The target is the ribosomal subunit interface protein from Bacteroidota.

Target sequence: MKVQMHSVHFDADQKLLDFIQKRLDKLETFYDRVTEGEVILKLNNKDGIANKTVEIKLLVPGATLFSQEDAPSFEAAADAASESLKRQITKHKEKILAH

Starting antibody Fv, numbered sequentially along each chain: VH: EVQLVESGGGLIQPGGSLRLSCVVSGFDVGDDEMSWIRQAPGKGLEWVSVIKPSGNTNYADSVKGRFTISRDSSQNTLYLQMNSLRAEDTAVYYCARGDYPSWAWGQGTLVTVSS VL: DIQMTQSPSPLSASVGDRVTITCQASQDISNRLNWYQQKPGKAPKLLIHDATSLAAGVPSRFSGSGSGTDFTFTISSLQPEDIATYYCQQWLSAPYTFGGGTKVEIK

Modelled complex:
């Protein structure tokens, strides 16, 4: 899927961006109607060691799905956000099929 | 239908403790980002705390170390444990669901901290 | 923390007037900004999300514009039922800070 990635006040390395892209491409295998994604990567300086934030917004027909998670690494935050989106994709598909 | 109902507010003396509850329905409390926001009488809105689906939390500096946000998925309830209460904590406390693009709010519960 | 500076506060206007409220972020928040309406004794109601997008069921006289650090909320023709306090909120990152609010009153 087409993904726009933004890092706030730091330069994200390509290995991280590729990791995130792969996770989002896996979500497309669950629902091939996911067309675009937007990712924001942030450092936050609050509340201990979980100082990396990943926000993911996915465009699907009739809705925008959204998750924002914190973790000690961007990879872990992206995994947490992707798991939330997977649940949302499942619920969205069930809503469409029921009607 | 999404509903959020706060309870547990009341009158308490400085230094006291109080636990707020927000019973939610129409969604699972653990699936979305959940926040507490407060409003002192005649004043503006102040974000207090958030708990994310992962379980990670954040707090405003004004409450850090005194307040604890938590949830119980079996009761579908969000909590705010408030310790070492101060007069400036007097406010209506709202719970809110971060469900993009909708941001659903409860009706609030009043906490008054006074001698 | 991202500071949100909202002006004017308060604001007096007549029914039918164009009302403009501004909100400035202390750093770039992209379009991660919401506008809320709050009437006395009620919870805030979302009017605009993502700086410019009208929430469901909100009258078209309400609009928002801006991106980055400077944002504007407009009521094209003030109605009596629009008397309320209006807040901006950034949601790019926690703490999800609010502006100080703008109380809109009738002259």
């Amino acid at each position: 899927m087409k993904v726009q990635m933004h890092s706030v006040h730091f330069d994200a390395d390509q290995k991280l961006l590729d990791f995130i892209q792969k996770r989002l491409d896996k979500l497309e295998t669950f629902y091939d109607r996911v067309t675009e994604g937007e990712v924001i990567l942030k450092l936050n300086n609050k509340d201990g060691i979980a100082n990396k934030t990943v926000e993911i917004k996915l465009l699907v027909p009739g809705a925008t799905l959204f998750s924002q998670e914190d973790a000690p690494s961007f990879e872990a935050a992206a995994d947490a956000a992707s798991e939330s989106l997977k649940r949302q994709i499942t619920k969205h598909k069930e809503k469409i099929l029921a009607h | 239908e999404v509903q959020l109902v706060e309870s547990g507010g009341g009158l308490i003396q400085p230094g006291g403790s109080l636990r707020l509850s927000c019973v939610v329905s129409g969604f699972d409390v653990g699936d979305d980002e959940m926040s507490w926001i407060r409003q002192a009488p005649g004043k503006g809105l102040e974000w207090v705390s958030v708990i994310k689906p992962s379980g990670n939390t954040n707090y405003a500096d004004s409450v850090k170390g005194r307040f604890t946000i938590s949830r119980d998925s079996s009761q579908n309830t969000l909590y705010l444990q408030m310790n070492s209460l101060r007069a400036e904590d007097t406010a209506v406390y709202y719970c809110a669901r971060g469900d993009y693009p909708s941001w659903a709010w409860g009706q609030g519960t009043l906490v008054t901290v006074s001698s | 923390d991202i500071q949100m500076t909202q002006s004017p506060s308060p604001l007096s206007a007549s029914v039918g007037d164009r009302v403009t409220i501004t909100c400035q972020a202390s750093q770039d928040i992209s379009n991660r900004l919401n506008w809320y309406q709050q009437k006395p004794g009620k919870a805030p109601k979302l009017l605009i999300h993502d700086a410019t997008s009208l929430a469901a069921g909100v009258p078209s006289r309400f609009s928002g514009s801006g991106s980055g650090t400077d944002f504007t909320f407009t009521i094209s023709s003030l109605q009596p039922e629009d008397i309320a306090t209006y807040y901006c909120q950034q949601w790019l990152s926690a703490p999800y800070t609010f502006g100080g609010g703008t109380k809109v009153e009738i002259k």

All structures are predictions, and every effect on binding is computed from the modelled interfaces rather than measured.

## Design 1

VH Ser54Arg + VL Arg32Trp is predicted to bind far worse than the starting Fv, which remains the template. In the template, VH Ser54 in CDR-H2 hydrogen-bonds to target Glu69, and VL Arg32 in CDR-L1 forms salt bridges with target Glu38 and Glu55. Tryptophan cannot pair with these charges, and arginine may crowd the serine site, but no reliable complex is obtained to check either idea.

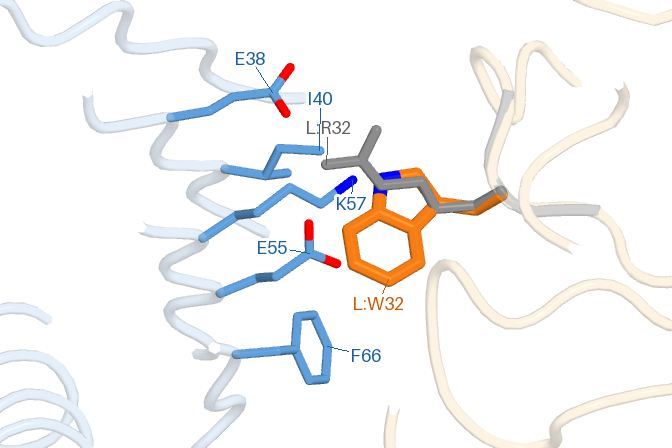
VL Arg32Trp overlaid on the template pose near target Glu38, Glu55 and Lys57, with the old side chain gray, the new one orange and target residues blue. Here and below, any dashes link polar atoms that lie close in one sampled model; a bond that most other predictions lack is treated as absent in the text.

## Design 2

With VH Glu33Gly + VH Asn56Lys, predicted affinity decreases sharply. VH Glu33 in CDR-H1 only grazes target Gln68, while VH Asn56 in CDR-H2 hydrogen-bonds to the backbone of target Asp70. The variant cannot be placed with confidence, so the cause is unresolved.

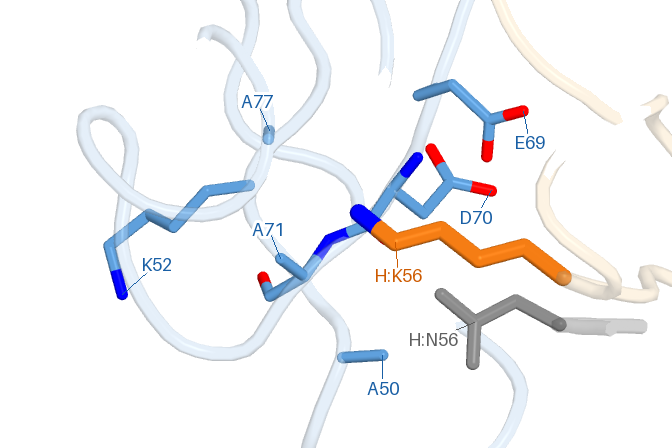
VH Asn56Lys overlaid on the template pose near target Glu69 and Asp70.

## Design 3

VH Pro53Phe + VL Leu92Ile ranks better and becomes the template. Proline made little contact, whereas VH Phe53 packs against target helix residues Glu83 and Ser84 and hydrogen-bonds through its backbone to target Glu69. In CDR-L3, VL Ile92 keeps the packing on target Lys42 and the backbone bond to Gln68, but loses the one to Lys42. VH Asp28 also gains a salt bridge with target Arg87. Fuller coverage of the helix may help, although neither change is tested alone.

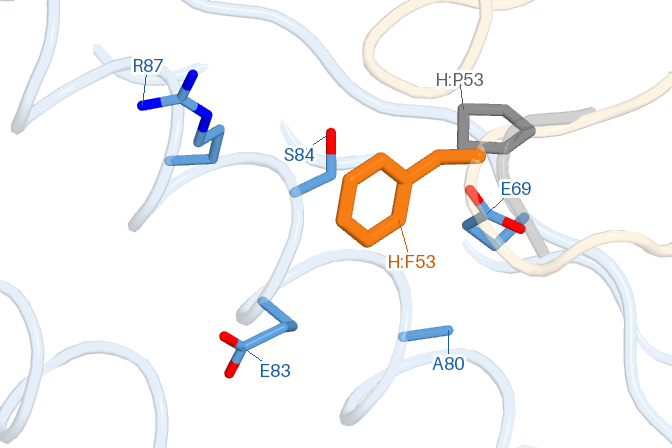
VH Pro53Phe beside target Glu69, Glu83, Ser84 and Arg87.

## Design 4

The calculation strongly disfavors VH Asn58Lys + VH Tyr100Leu. VH Asn58 in CDR-H2 is peripheral, but VH Tyr100 in CDR-H3 lies against target strand residues Lys57, Thr64 and Phe66 and hydrogen-bonds to Lys57. Leucine lacks both the ring and the hydroxyl, a plausible cause, though the resulting pose is too uncertain to interpret.

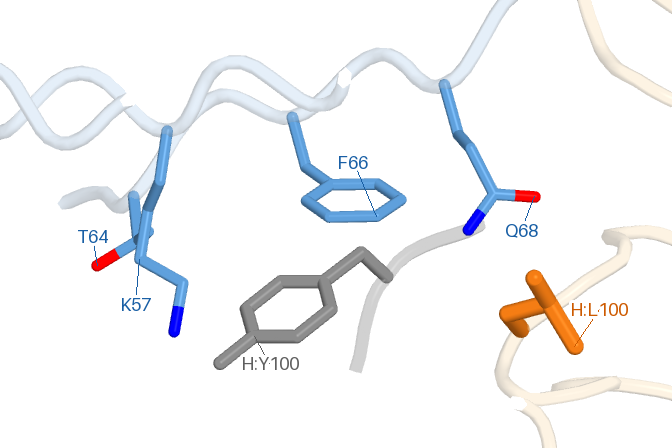
VH Tyr100Leu overlaid on the template pose near target Lys57, Thr64 and Phe66.

## Design 5

VH Asp28Gly + VH Asp31Asn is predicted to bind worse. Both CDR-H1 aspartates form salt bridges with target Arg87, and VH Asp31 also pairs with target Lys91. Glycine makes no lasting contact, and asparagine keeps only packing and a hydrogen bond to Arg87. This basic stretch of helix appears to prefer charged partners to neutral ones.

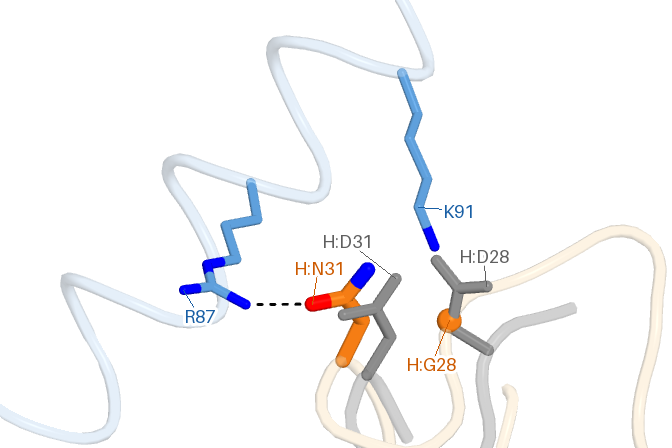
VH Asp31Asn and VH Asp28Gly facing target Arg87 and Lys91.

## Design 6

Predicted affinity decreases with VH Asn58Tyr + VL Ser93Thr. Both positions go from marginal contact to hydrogen bonding, VH Tyr58 with the backbone of target Asp70 and VL Thr93 with target Gln68. However, the pose shifts, breaking the salt bridges from VH Asp28, Asp31 and Lys52 to target Arg87, Lys91 and Asp70, respectively. New pairings with Lys91 apparently do not compensate.

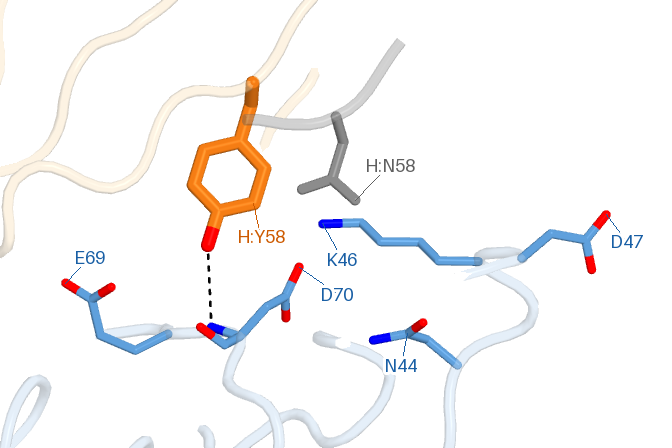
VH Asn58Tyr near target Lys46, Glu69 and Asp70.

## Design 7

VH Ser54Thr + VL Ile92Tyr ranks far worse. Threonine loses the hydrogen bonds of VH Ser54 to target Glu69. VL Tyr92 gives up target Lys42 and Gln68 for Glu55 and Phe66, and the Fv shifts, breaking the VH Asp28 and Asp31 salt bridges to target Arg87 and Lys91. Extra bulk at either site may be hard to accommodate.

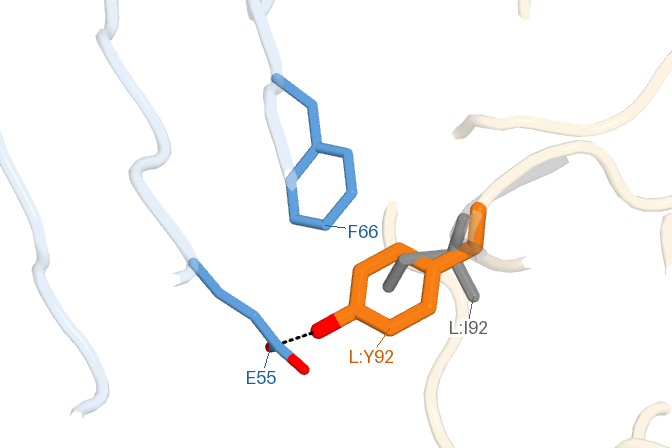
VL Ile92Tyr near target Glu55 and Phe66, with the template overlaid on the new pose.

## Design 8

VH Tyr100His + VL Arg32Glu is disfavored by the calculation. The Fv adopts a different pose, in which VH His100 merely brushes target Thr90 and VL Glu32 pairs with target Lys91. The original strand contacts of both positions disappear. Repulsion between the new glutamate and target Glu38 and Glu55 could contribute to the move.

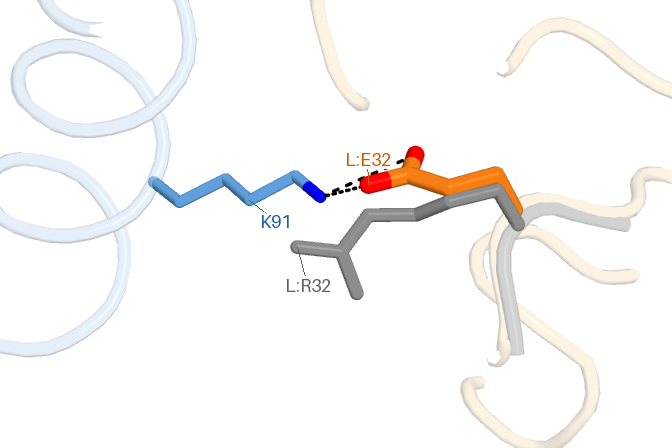
VL Arg32Glu beside target Lys91, with the template overlaid on the new pose.

## Design 9

For VL Arg32Leu + VL Ser93Thr, predicted binding is far worse, and no dependable pose emerges. Leucine cannot replace the salt bridges of VL Arg32 to target Glu38 and Glu55. VL Thr93 also appears in the disfavored Design 6, so either change may be responsible.

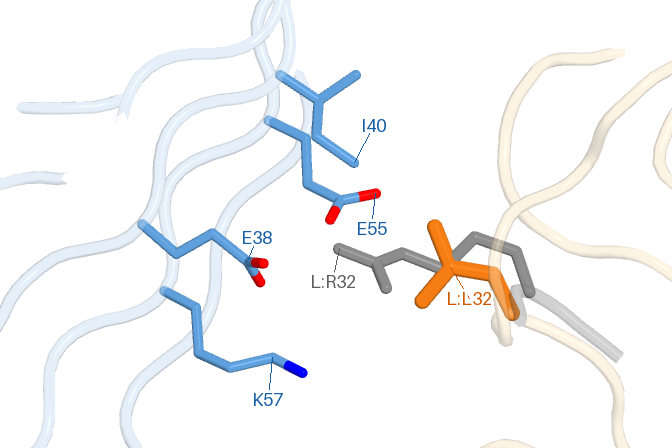
VL Arg32Leu overlaid on the template pose near target Glu38, Ile40 and Glu55.

## Design 10

Predicted affinity increases greatly with VH Gly30Asp + VH Gly98Arg, and this design becomes the template. Neither glycine had a stable target contact. VH Asp30 adds a salt bridge and a backbone hydrogen bond to target Arg87, while VH Arg98 in CDR-H3 packs against target Phe66. VL Arg32 also gains packing on target Ile40. The pair probably works by filling unused positions, with an acid facing the basic helix and a long side chain covering an aromatic ring.

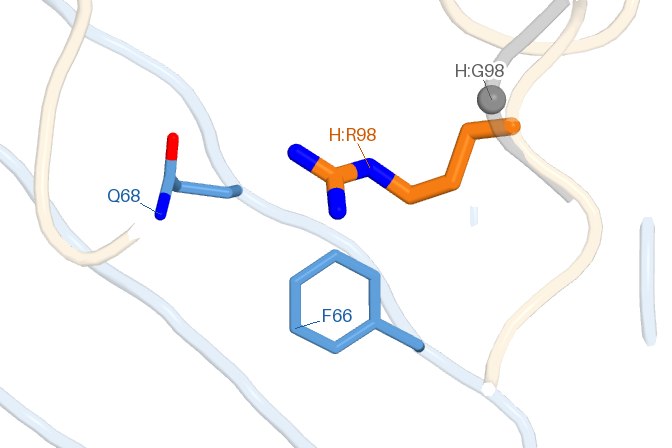
VH Gly98Arg beside target Phe66 and Gln68.

## Design 11

VH Phe53Asp + VL Arg32Asn ranks far worse. VH Asp53 bonds to target Ser84 and Arg87, but forfeits the ring's packing and brings negative charge near target Glu69. Neighboring bonds from VH Asp30, Ser54 and Asn56 are lost. VL Asn32 hydrogen-bonds to target Lys42 and Glu55, probably a poor substitute for the arginine's salt bridges.

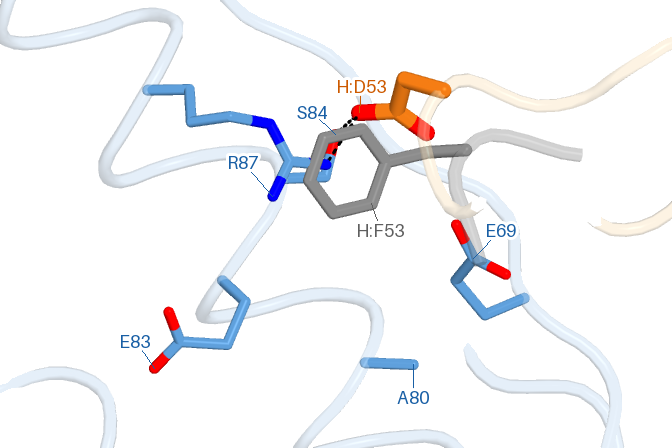
VH Phe53Asp among target Glu69, Glu83, Ser84 and Arg87.

## Design 12

VH Asp30Glu + VL Tyr96Gly leaves predicted affinity about the same, and the template is kept. The longer VH Glu30 only skims target Arg87, and VL Gly96 loses the hydrogen bond to target Gln68. VH Asp31 regains packing on Arg87. Either that offsets the losses, or the lost bonds contribute little here.

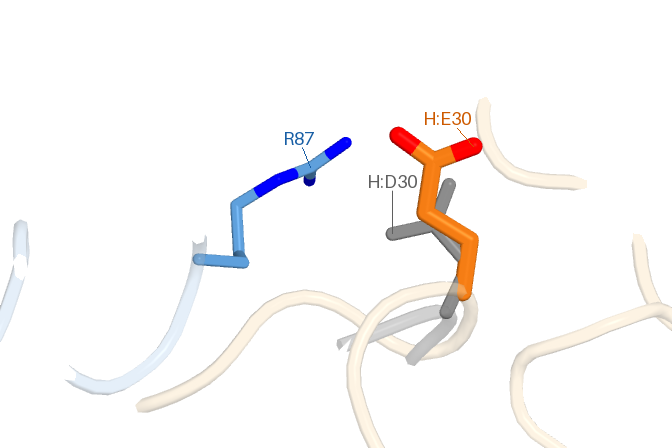
VH Asp30Glu beside target Arg87.

## Design 13

VH Tyr100Gln + VL Arg32Phe is strongly disfavored by the calculation. In a shifted pose, VH Gln100 leaves target Lys57 and Thr64, keeps Phe66 and reaches Leu65 and Gln88. VL Phe32 packs on target Lys57 and Phe66 instead of pairing with the glutamates, and the salt bridge from VL Asp50 to Lys57 breaks. The new packing seems unable to replace this charge network.

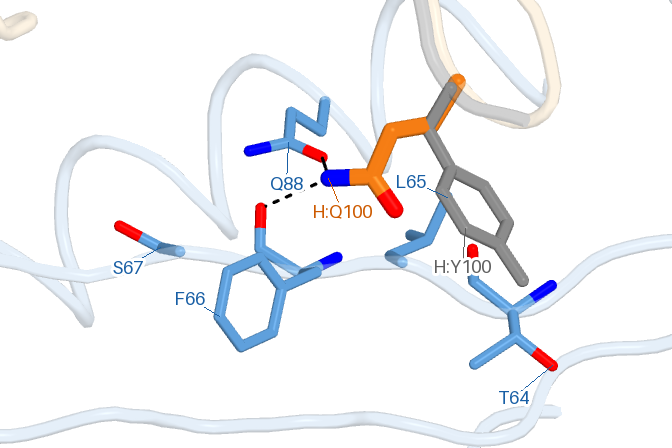
VH Tyr100Gln near target Leu65, Phe66 and Gln88, with the template overlaid on the new pose.

## Design 14

The template is predicted to bind better than VH Asp31Glu + VH Arg98Lys. Both changes preserve charge and local contacts: VH Glu31 still pairs with target Lys91, and VH Lys98 still packs on target Phe66. Elsewhere, VL Arg32 loses target Glu38 and Ile40, and VH Phe53 loses target Arg87. These indirect effects suggest that side-chain shape matters as well as charge.

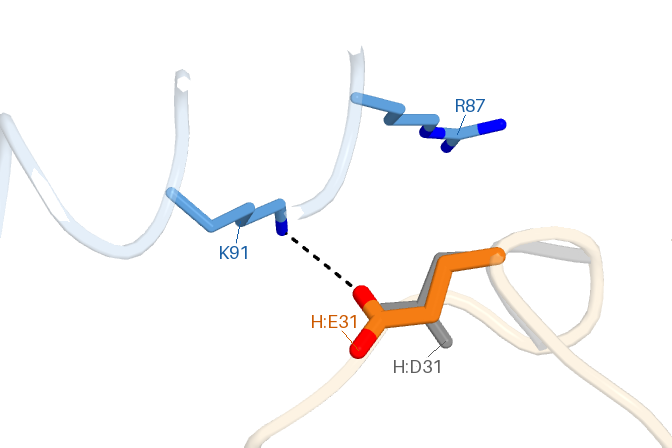
VH Asp31Glu facing target Arg87 and Lys91.

## Design 15

With VH Asp28Arg + VH Tyr100Arg, the design ranks far worse. VH Arg28 loses the salt bridge that the aspartate makes with target Lys91 in this template. VH Arg100 retains packing on target Phe66 but puts positive charge beside target Lys57, which loses its pairing with VL Asp50. Both arginines probably suit these basic surfaces poorly.

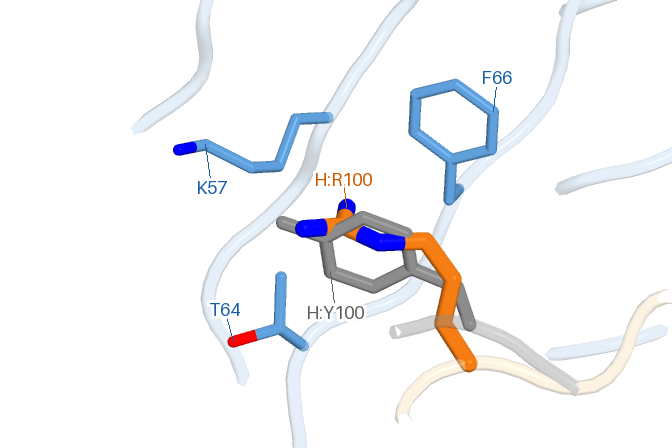
VH Tyr100Arg near target Lys57, Thr64 and Phe66.

## Design 16

A large decrease in predicted affinity follows VL Arg32Trp + VL Ile92Met. VL Trp32 packs on target Val8, Ile40, Lys42 and Glu55 and hydrogen-bonds to Glu55, but forms no salt bridge. VL Met92 stays on Lys42, yet it and VL Trp91 and Tyr96 all lose their hydrogen bonds to target Gln68. The VL Asp50 salt bridge also breaks. Broader packing apparently does not repay these polar losses.

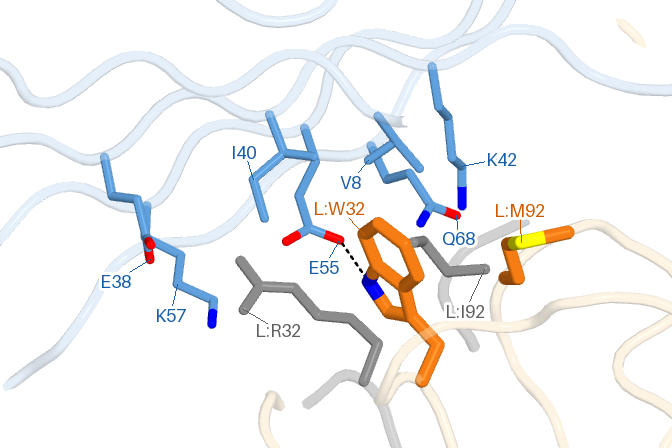
VL Arg32Trp and VL Ile92Met near target Val8, Glu38, Ile40, Lys42, Glu55 and Gln68.

## Design 17

VH Phe53Pro + VL Ala94Ser ranks about level with the template, which is retained. Restoring proline removes most of that position's helix contact, and VH Asp30 loses its salt bridge to target Arg87. VL Ser94 adds a hydrogen bond to target Asp70, where alanine had only faint contacts nearby. The effects may cancel, or the phenylalanine may matter less than Design 3 suggests.

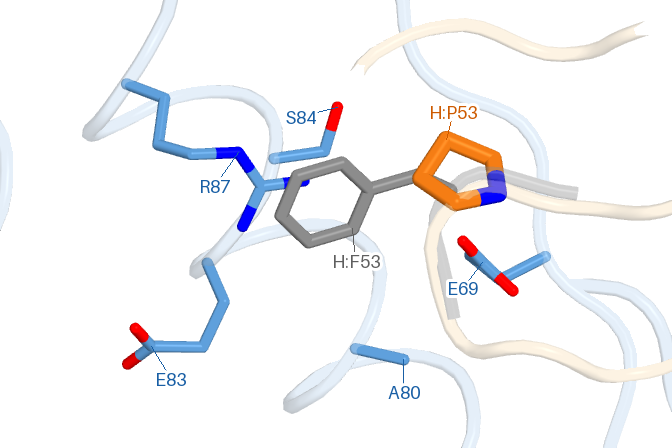
VH Phe53Pro beside target Glu69, Ser84 and Arg87.

## Design 18

The calculation favors VH Asn58Tyr + VL Trp91Phe, and both changes are kept. VH Tyr58 hydrogen-bonds to target Asp70, and VH Lys52 gains packing on target Glu69. The smaller VL Phe91 preserves the packing on target Phe66 and the backbone bond to Gln68. VH Lys64 no longer lies close to the like-charged target Lys46. The same tyrosine appears in the disfavored Design 6, so its value may depend on the accompanying change or the template.

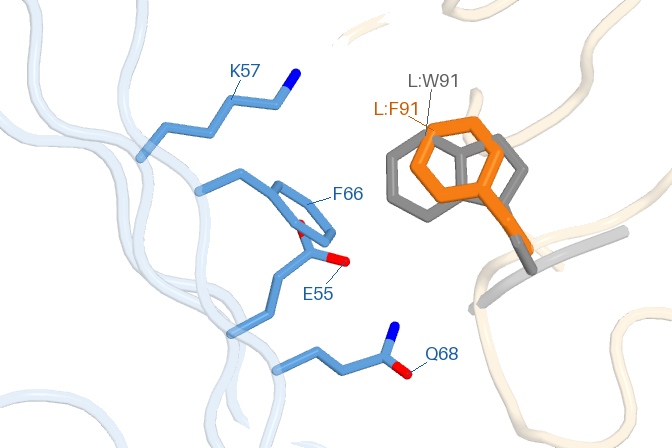
VL Trp91Phe beside target Phe66 and Gln68.

## Final design and target preferences

Design 18 is the best overall, with a confidently modelled interface and far better predicted binding than the starting Fv. It carries VH Gly30Asp + VH Pro53Phe + VH Asn58Tyr + VH Gly98Arg + VL Trp91Phe + VL Leu92Ile.

Final sequence: VH: EVQLVESGGGLIQPGGSLRLSCVVSGFDVDDDEMSWIRQAPGKGLEWVSVIKFSGNTYYADSVKGRFTISRDSSQNTLYLQMNSLRAEDTAVYYCARRDYPSWAWGQGTLVTVSS VL: DIQMTQSPSPLSASVGDRVTITCQASQDISNRLNWYQQKPGKAPKLLIHDATSLAAGVPSRFSGSGSGTDFTFTISSLQPEDIATYYCQQFISAPYTFGGGTKVEIK

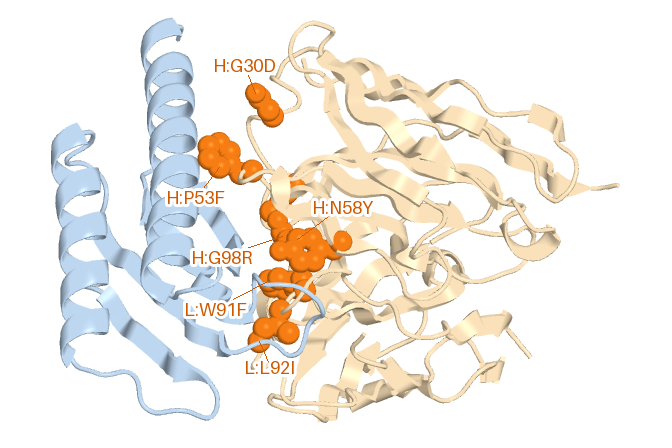
The final complex, with the target pale blue, the Fv pale orange and side chains that differ from the start as orange spheres.

Because changes come in pairs, individual preferences remain inferences. On the target's strands, the predictions favor VL Arg32 against Glu38 and Glu55, VL Asp50 against Lys57, and VH Tyr100 across Lys57, Thr64 and Phe66. Every design that replaces VL Arg32 or VH Tyr100 ranks worse. VH Arg98 and an aromatic ring at VL position 91 complete the cover of target Phe66, while a compact aliphatic residue at VL position 92 rests on target Lys42.

On the helix, the predictions favor aspartates at VH positions 28, 30 and 31 facing target Arg87 and Lys91, with position 30 tolerating glutamate. VH Phe53 fits against target Glu83 and Ser84 but appears replaceable by proline. Target Gln68 to Asp70 is served by VH Lys52 and the hydrogen bonds of VH Ser54, Asn56 and Tyr58.

The calculations argue against removing the CDR-H1 acids, placing like charges near target Lys57 or Glu69, enlarging VH Ser54, and adding contacts at the cost of displacing the established salt bridges.